Scientist: The target is a bacterial PilT domain protein: MNKNIVLDTNVLLTALTSSRGTSHRLVAMIEDDRFRLHVSTPLVAEYESVLKRGRLALSESQIDDVIDFICARATHHQIFYLWRPALKDPDDDFVLELAVKAGADIVTWNEGDFKRAAQFGVKAVNPRIFLEQLEKTP

The starting design is an 88-residue minibinder: SREARMKRLAKGYIEDVKAFVEARRKYAATGEIVKDEDGNLLYSPEMTKRYYEKMIERGERFAPFVAEEDKAEHEEALEALKELEKKA

Backbone model:
């Protein structure tokens, strides 16, 4: 059974910073069809903004290729800022709203940013723990 | 390509904003909270001015990538958000 996830931007940024980390391994598994990515317009816009400011050793063209790859593999959702402010920063609420709509877990290094996600039936999961769960399933 | 991606995102943004504006106006007129087919809210009465500002900011960032056939619709969507922001 494929897990449905929303990949928080910090995981994608970390994955592109180092070829040896948990984030890199998880992103590399996108082609293995072991989980289903979900995205929305605001999330993709955030990916571009953050990765291009992130001081990565990648050209802007290479960063665009990564984003295009993610968009080609992911399920796209319409997401509106339709909820009351559930999180402190409205720039973070769209991640939670996407996860609720998609029935997905949020994979993030900053689980604390999403403590209130559980009240909406959504889990925030550390990338290392998520990867361990995937490795238990053949 | 990036340009093709940004054009698709701009079109999605227009569709999202139109649905949001319609839901907000319906709530203002009738008190009905509109949901999509999966039960997700299309408008929350607790929206703050900051949320409208972020929606407008994103629309302005997408403007250079809006296809010629969609420019009027995009401009209409932004104007509707600005109108709602003034009332927030």
């Amino acid at each position: 059974m494929n897990k449905n996830i929303v990949l928080d931007t910090n995981v994608l940024l970390t994955a592109l910073t180092s070829s040896r980390g948990t984030s890199h391994r998880l992103v590399a598994m996108i082609e293995d069809d072991r989980f289903r990515l979900h995205v929305s317009t605001p999330l993709v816009a955030e990916y571009e903004s953050v990765l291009k400011r992130g001081r990565l050793a990648l050209s802007e063209s290479q960063i665009d290729d990564v984003i295009d790859f993610i968009c080609a593999r992911a399920t796209h959702h319409q997401i509106f800022y339709l909820w009351r402010p559930a999180l402190k920063d409205p720039d973070d609420d769209f991640v939670l709203e996407l996860a609720v709509k998609a029935g997905a877990d949020i994979v993030t290094w900053n689980e604390g940013d999403f403590k209130r996600a559980a009240q909406f039936g959504v889990k925030a999961v550390n990338p290392r723990i998520f990867l361990e769960q995937l490795e238990k399933t053949p | 390509s990036r340009e093709a991606r940004m054009k698709r995102l701009a079109k999605g943004y227009i569709e999202d904003v139109k649905a949001f504006v319609e839901a907000r106006r319906k709530y203002a007129a009738t008190g009905e909270i509109v949901k999509d087919e999966d039960g997700n809210l299309l408008y929350s009465p607790e929206m703050t001015k900051r949320y409208y500002e972020k929606m407008i900011e994103r629309g302005e960032r997408f403007a250079p990538f809006v296809a010629e056939e969609d420019k009027a619709e995009h401009e209409e969507a932004l104007e509707a958000l600005k109108e709602l922001e003034k009332k927030a």

How does it sit?

Colleague: These structures and binding effects are a model's predictions, not measurements. The binder's first helix points Arg2 and Arg5 into the target's acidic patch of Glu48, Asp64 and Asp68. A long loop reaches target Phe80 and Lys101, and the second helix lies against target Tyr81, Pro90 and Asp91.

Scientist: Binder loop residue Leu41 grazes target Leu82, while Tyr51 in the second helix contacts Pro90 and hydrogen-bonds to Asp93. Should I prioritize Leu41→Phe/Tyr51→Arg?

Colleague: Yes, predicted binding rises greatly, and this mutant becomes the incumbent. Phe41 rests on target Trp83 and makes a backbone hydrogen bond with Tyr81. Arg51 lies against Tyr81 and forms a salt bridge with Glu97. Aromatic packing and charge pairing may both contribute.

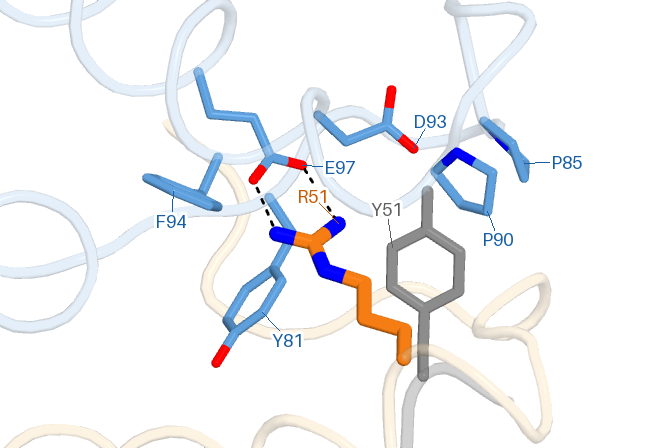
Tyr51→Arg near target Tyr81, Asp93 and Glu97, with the old side chain gray, the new one orange and target residues blue. Each close-up shows one of several predicted models, with close polar atoms joined by dashes; only those that persist from model to model count as bonds in the text.

Scientist: The loop's Ile33 now touches target Trp83. Is binding lower or higher after Ile33→Leu?

Colleague: Much lower, the model says. Leucine keeps no steady contact, and binder Phe41 loses its backbone bond. Isoleucine's branching probably helps hold the loop in shape.

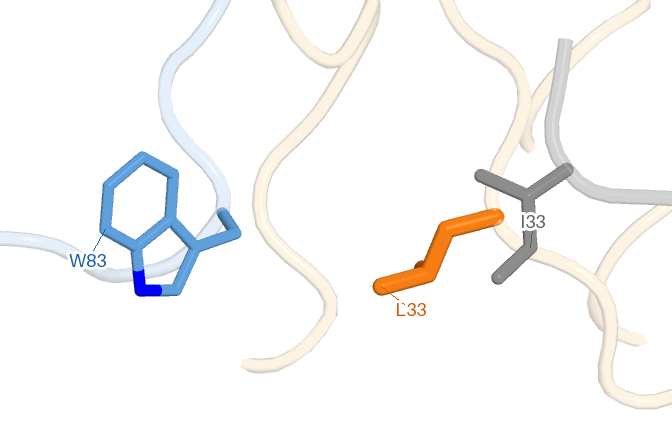
Ile33→Leu beside target Trp83.

Scientist: Asn40, also in the loop, lies against target Phe80. Does Asn40→Phe hold the target more firmly than the incumbent?

Colleague: No, less firmly in the prediction, although the ring reaches Val100 and Lys101 as well as Phe80. Asparagine may suit the loop's bend better.

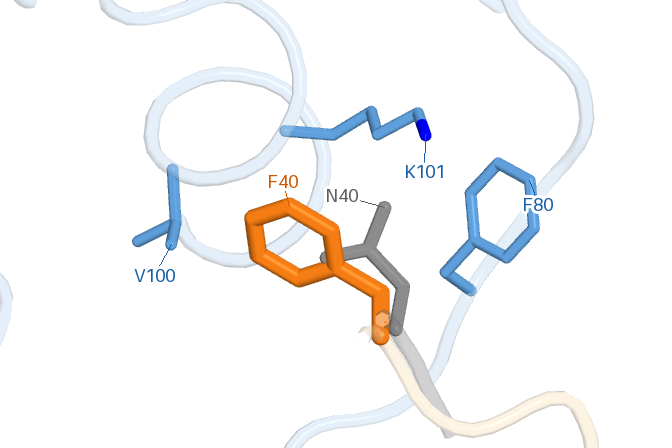
Asn40→Phe with target Phe80, Val100 and Lys101.

Scientist: In the first helix, Met6 skims target Glu48 and Ala19 skims Gln78. Does Met6→Asn/Ala19→Tyr give the target a stronger partner?

Colleague: No, a far weaker one is predicted. Tyr19 settles against Gln78, and Asn6 still only skims Glu48. The contacts don't explain the drop, though asparagine is a poor helix former.

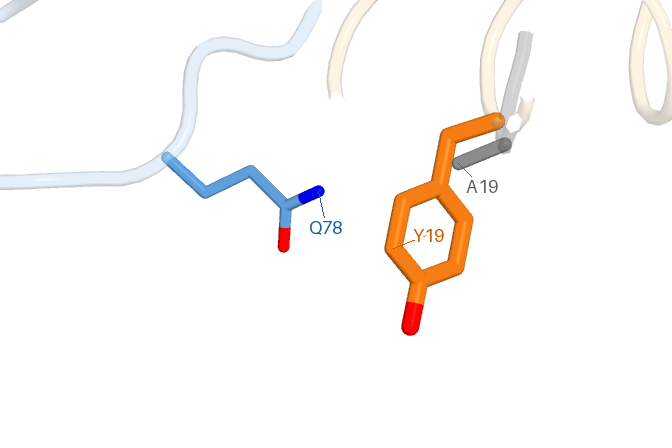
Ala19→Tyr beside target Gln78.

Scientist: The loop's Asp36 pairs with target Lys101, and the second helix's Phe62 touches Thr41. Is Asp36→Ala/Phe62→Trp a help, a hindrance or neither?

Colleague: A major predicted hindrance, and the model cannot place the binder reliably. The missing charge or the larger ring could be responsible.

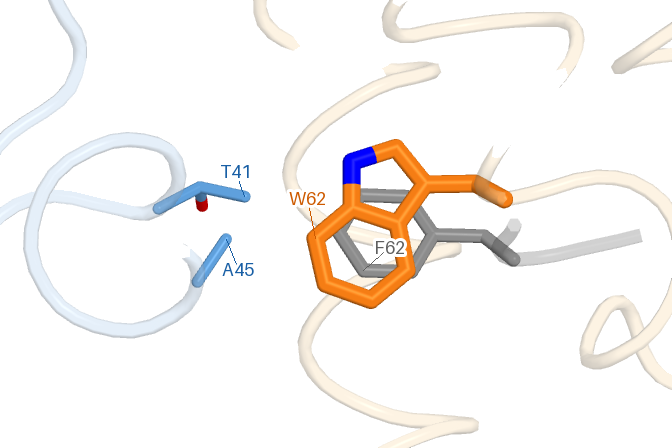
Phe62→Trp near target Thr41 and Ala45.

Scientist: Binder Ser44 touches target Tyr81 and hydrogen-bonds to the backbone of Leu82 and Trp83. Its loop neighbor Glu46 pairs with Arg84. What is the expected effect of Ser44→Asn/Glu46→Asn?

Colleague: Essentially none is expected, so the incumbent stays. Asn44 bonds to the target backbone at Leu82, and Asn46 at Trp83. Those bonds may offset the lost salt bridge.

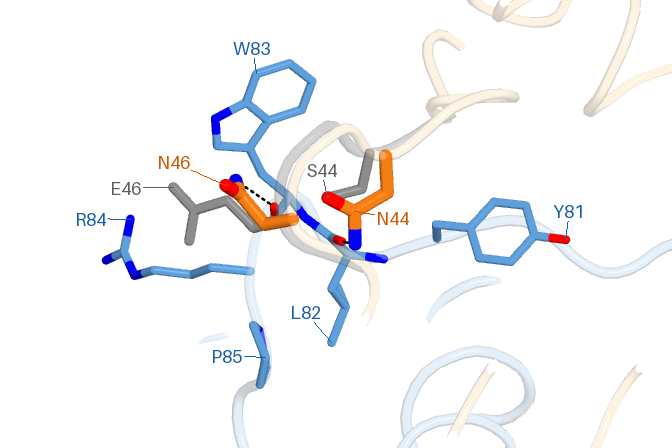
Ser44→Asn/Glu46→Asn along target Tyr81 through Pro85.

Scientist: Binder Ala19 hardly meets target Gln78. Should I prioritize Ala19→Ser?

Colleague: No, computed binding falls. Serine hardly meets Gln78 either, but the binder loop rearranges its backbone bonds and loses the salt bridge to Arg84. Serine's weaker helix preference might unsettle the fold.

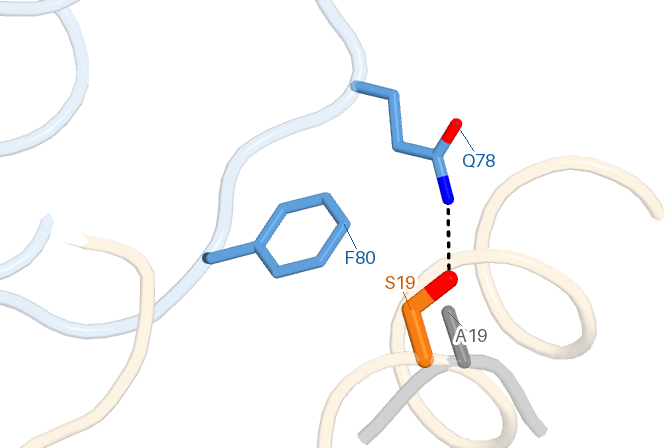
Ala19→Ser near target Gln78 and Phe80.

Scientist: In the first helix, Arg2 pairs with target Glu48, and Asp16 touches Gln78 and Ile79. Is binding lower or higher after Arg2→Thr/Asp16→Met?

Colleague: Predicted to be far lower, with no dependable placement. Removing a positive charge from the acidic patch is a plausible cause, but the Asp16 swap may matter too.

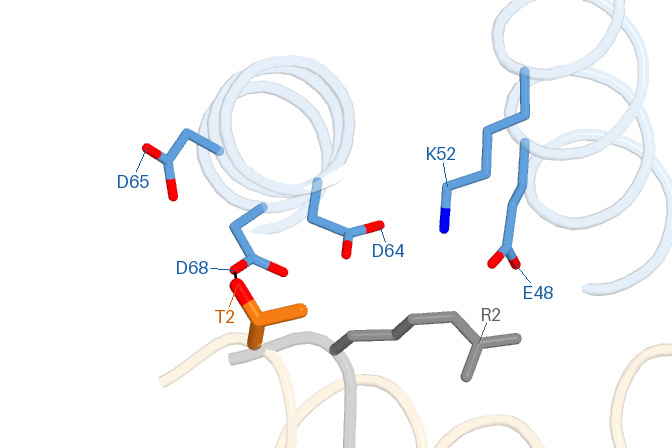
Arg2→Thr near target Glu48, Lys52, Asp64 and Asp68.

Scientist: Phe20 in the first helix and Met47 in the loop both touch target Tyr81. Does Phe20→Leu/Met47→Ile grip more firmly?

Colleague: Yes, much more firmly in the model, and both swaps carry forward. Each retains its Tyr81 contact, binder Met55 joins them there, and Glu46 reaches Trp83. Compact aliphatic side chains may fit better around the Tyr81 ring, though neither swap earns the credit alone.

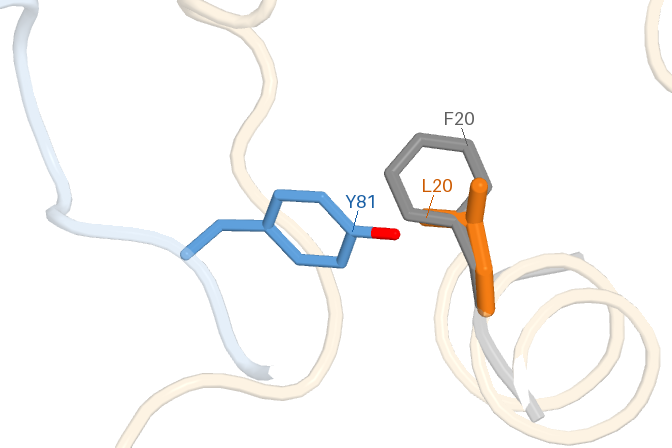
Phe20→Leu beside target Tyr81.

Scientist: Binder Phe41 rests on target Trp83, and Ile47 on Tyr81. Does Phe41→Ile/Ile47→Thr make a stronger partner?

Colleague: No, a much weaker one is expected. Ile41 preserves the Trp83 contact and the backbone bond, but Thr47 loses hold of Tyr81. Threonine may be too small and polar, and the missing ring could also count.

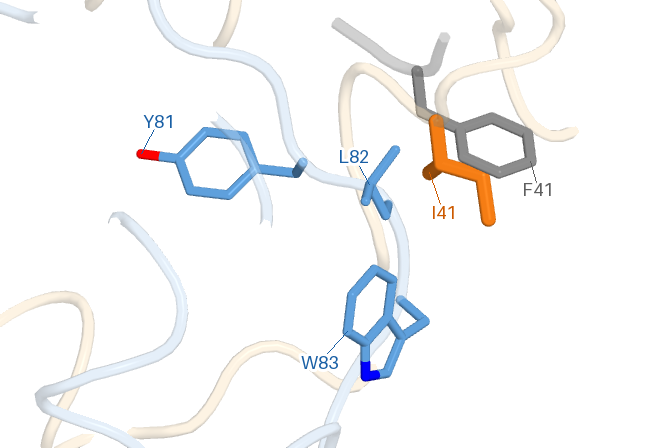
Phe41→Ile with target Tyr81, Leu82 and Trp83.

Scientist: Arg50, in the second helix, forms a salt bridge with target Asp91. What is your verdict on Arg50→Tyr?

Colleague: A large hindrance, as modelled. Tyrosine touches Pro90 and hydrogen-bonds to Asp91, but a neutral hydroxyl apparently cannot replace the charge pair.

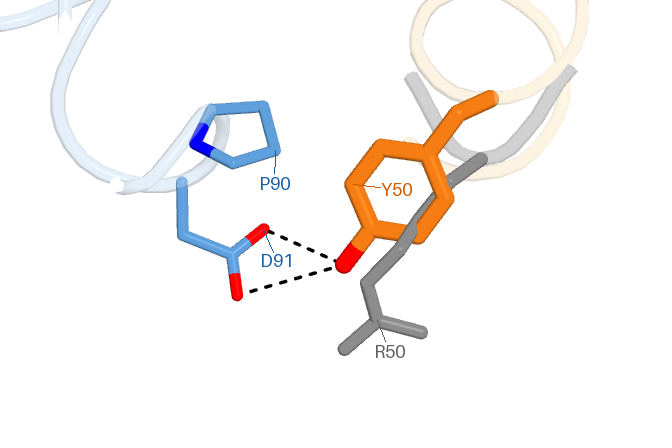
Arg50→Tyr beside target Pro90 and Asp91.

Scientist: Binder Asp36 pairs with target Lys101, and Asn40 touches Phe80. What should I expect from Asp36→Tyr/Asn40→Ile?

Colleague: Diminished binding is predicted. Tyr36 lies against Phe80 and Lys101, while Ile40 only brushes Leu82 and Val100. Lys101 loses its salt bridges with both binder Asp36 and Asp38, which hydrophobic contact may not repay.

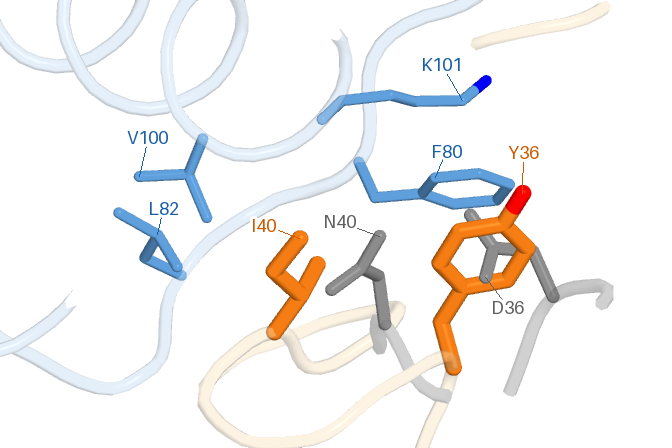
Asp36→Tyr/Asn40→Ile near target Phe80, Leu82, Val100 and Lys101.

Scientist: Binder Phe41 has its ring on target Trp83 and its backbone bonded to Tyr81. Should I prioritize Phe41→Met?

Colleague: No, predicted binding falls sharply. Methionine touches Leu82 instead, the backbone bond disappears, and binder Ile33, Ser44 and Pro45 all leave Trp83. This single swap suggests the phenyl ring organizes the loop around that tryptophan.

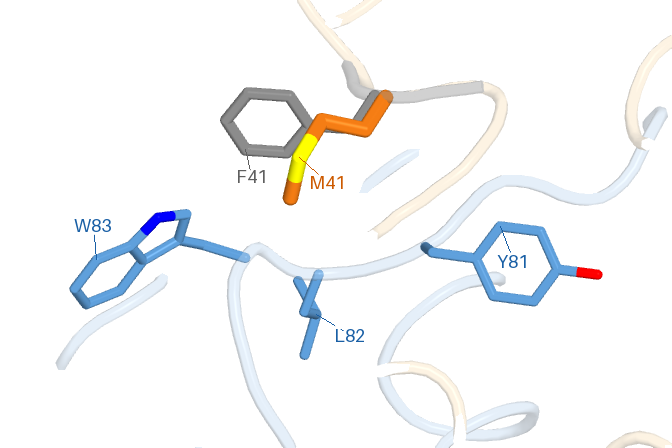
Phe41→Met with target Tyr81, Leu82 and Trp83.

Scientist: The first helix's Arg5 pairs with target Glu48, Asp64 and Asp68, while Phe41 sits on Trp83. Is binding lower or higher after Arg5→Ser/Phe41→Ile?

Colleague: Far lower in the prediction, and the binder's position becomes uncertain. Short, neutral serine cannot bridge those acids. Ile41 appeared in another poor mutant, though, so either swap could contribute.

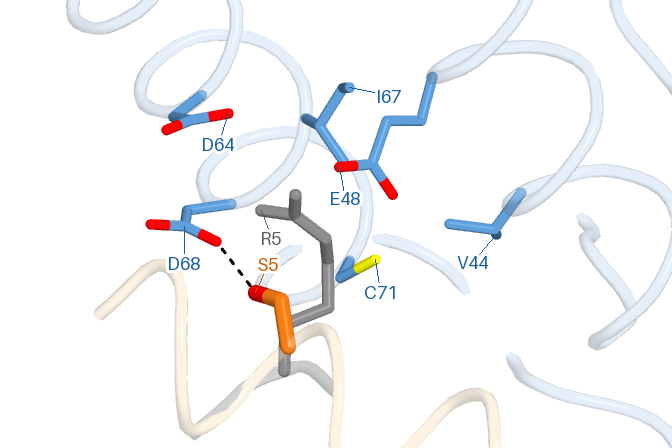
Arg5→Ser facing target Glu48, Asp64, Ile67 and Asp68.

Scientist: Tyr27, in the first helix, grazes the same target Trp83 that Phe41 covers. Does Tyr27→Val/Phe41→Tyr bind more firmly?

Colleague: No, the model has it binding much less firmly. Tyr41 keeps phenylalanine's contacts, while Val27 has no lasting contact. So small a change leaves the drop largely unexplained. Tyr27 may support the fold, or the added hydroxyl may fit poorly.

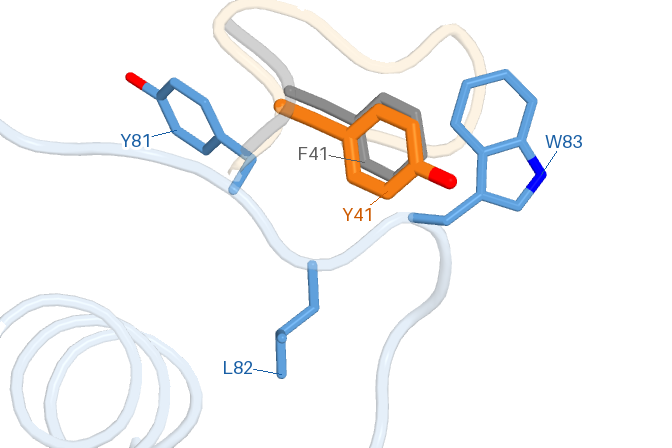
Phe41→Tyr with target Tyr81, Leu82 and Trp83.

Scientist: Gly12, in the first helix, makes no steady target contact. Does Gly12→Tyr give a stronger partner?

Colleague: Yes, a stronger one is predicted, and it becomes the incumbent. Tyrosine reaches target His76. It probably fills unused space, and replacing glycine may also steady the helix.

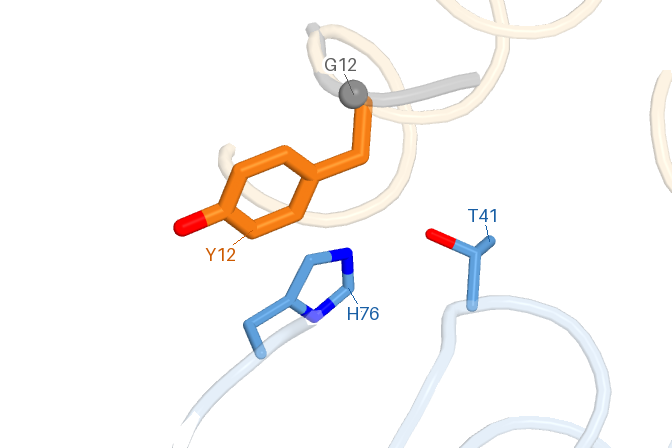
Gly12→Tyr near target Thr41 and His76.

Scientist: Binder Asn40 touches target Phe80, and Arg51 lies on Tyr81 while pairing with Glu97. Is Asn40→Phe/Arg51→Tyr a help or a hindrance?

Colleague: A severe hindrance, by prediction. Phe40 spreads across Phe80, Leu82, Val100 and Lys101, and Tyr51 touches Tyr81 and Pro90. However, the Glu97 salt bridge goes, and binder Ile33 and Ser44 leave Trp83. Phe40 alone was unfavorable earlier, and losing the charge may compound that.

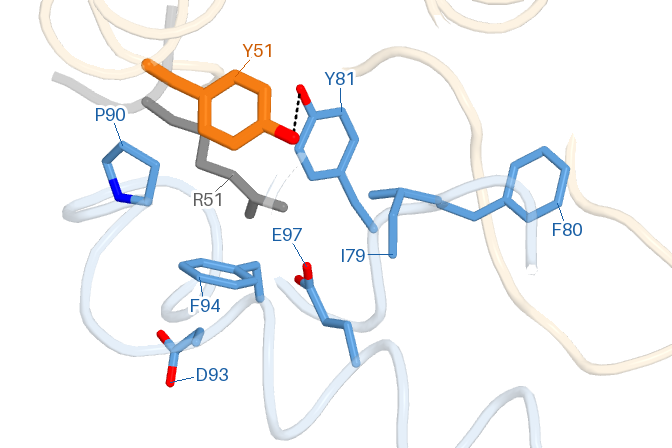
Arg51→Tyr near target Tyr81, Pro90, Asp93 and Glu97.

Scientist: The first helix's Glu15 brushes target Gln78, and the second helix's Met55 rests on Tyr81. What is the expected effect of Glu15→Phe/Met55→Lys?

Colleague: Binding is expected to diminish greatly. Phe15 still only brushes Gln78, Lys55 loses Tyr81, and several loop contacts with Trp83 vanish. A charge in the hydrophobic cluster around Tyr81 is a likely problem, though the swaps aren't separated.

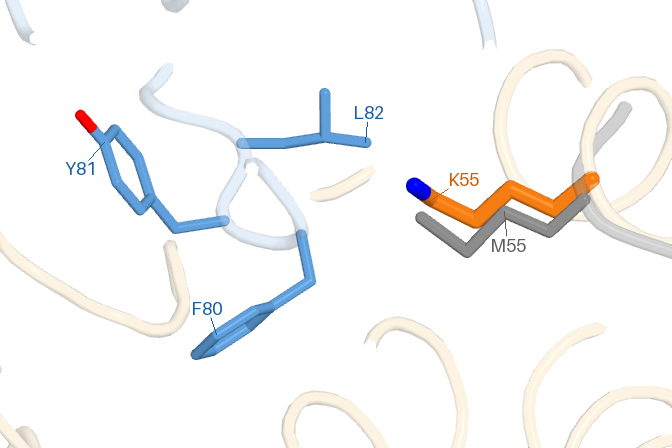
Met55→Lys near target Phe80, Tyr81 and Leu82.

Scientist: Which design is best overall?

Colleague: The one carrying Gly12→Tyr/Phe20→Leu/Leu41→Phe/Met47→Ile/Tyr51→Arg. It is predicted to bind far better than the start, with a confidently modelled interface.

Its sequence is: SREARMKRLAKYYIEDVKALVEARRKYAATGEIVKDEDGNFLYSPEITKRRYEKMIERGERFAPFVAEEDKAEHEEALEALKELEKKA

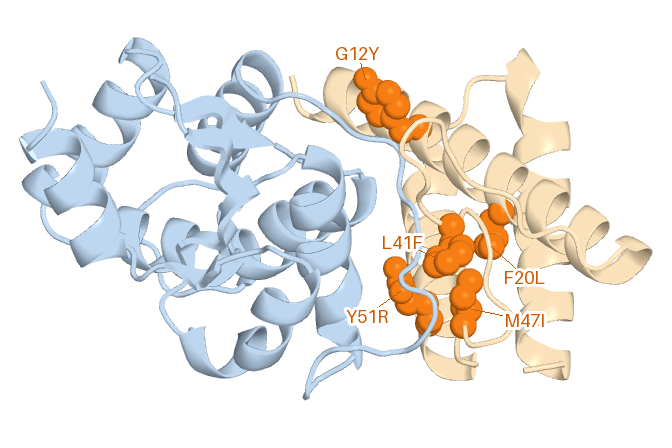
The whole final complex, with the target pale blue, the binder pale orange and side chains that differ from the start as orange spheres.

Scientist: So what does this target want from a binder?

Colleague: The predictions favor close hydrophobic packing around its Tyr81 and Trp83. Binder Leu20, Ile47 and Met55 meet Tyr81, while Ile33 and Phe41 hold the loop against Trp83. Tyr12 adds an aromatic contact at target His76.

They also favor complementary charges: binder Arg2 and Arg5 at the acidic patch, Arg50 at target Asp91, Arg51 at Glu97, and Asp36 and Asp38 at Lys101. Among these, only Arg50 has support from a single swap. Binder positions 44 and 46 seem more forgiving, accepting asparagine together.

The predictions argue against trading those salt bridges for rings, putting threonine or lysine in the Tyr81 cluster, adding hydrophobic bulk at binder position 40, or replacing Ala19. Even hydrophobic substitutes fare badly at binder positions 33 and 41, so shape appears to matter as much as chemistry.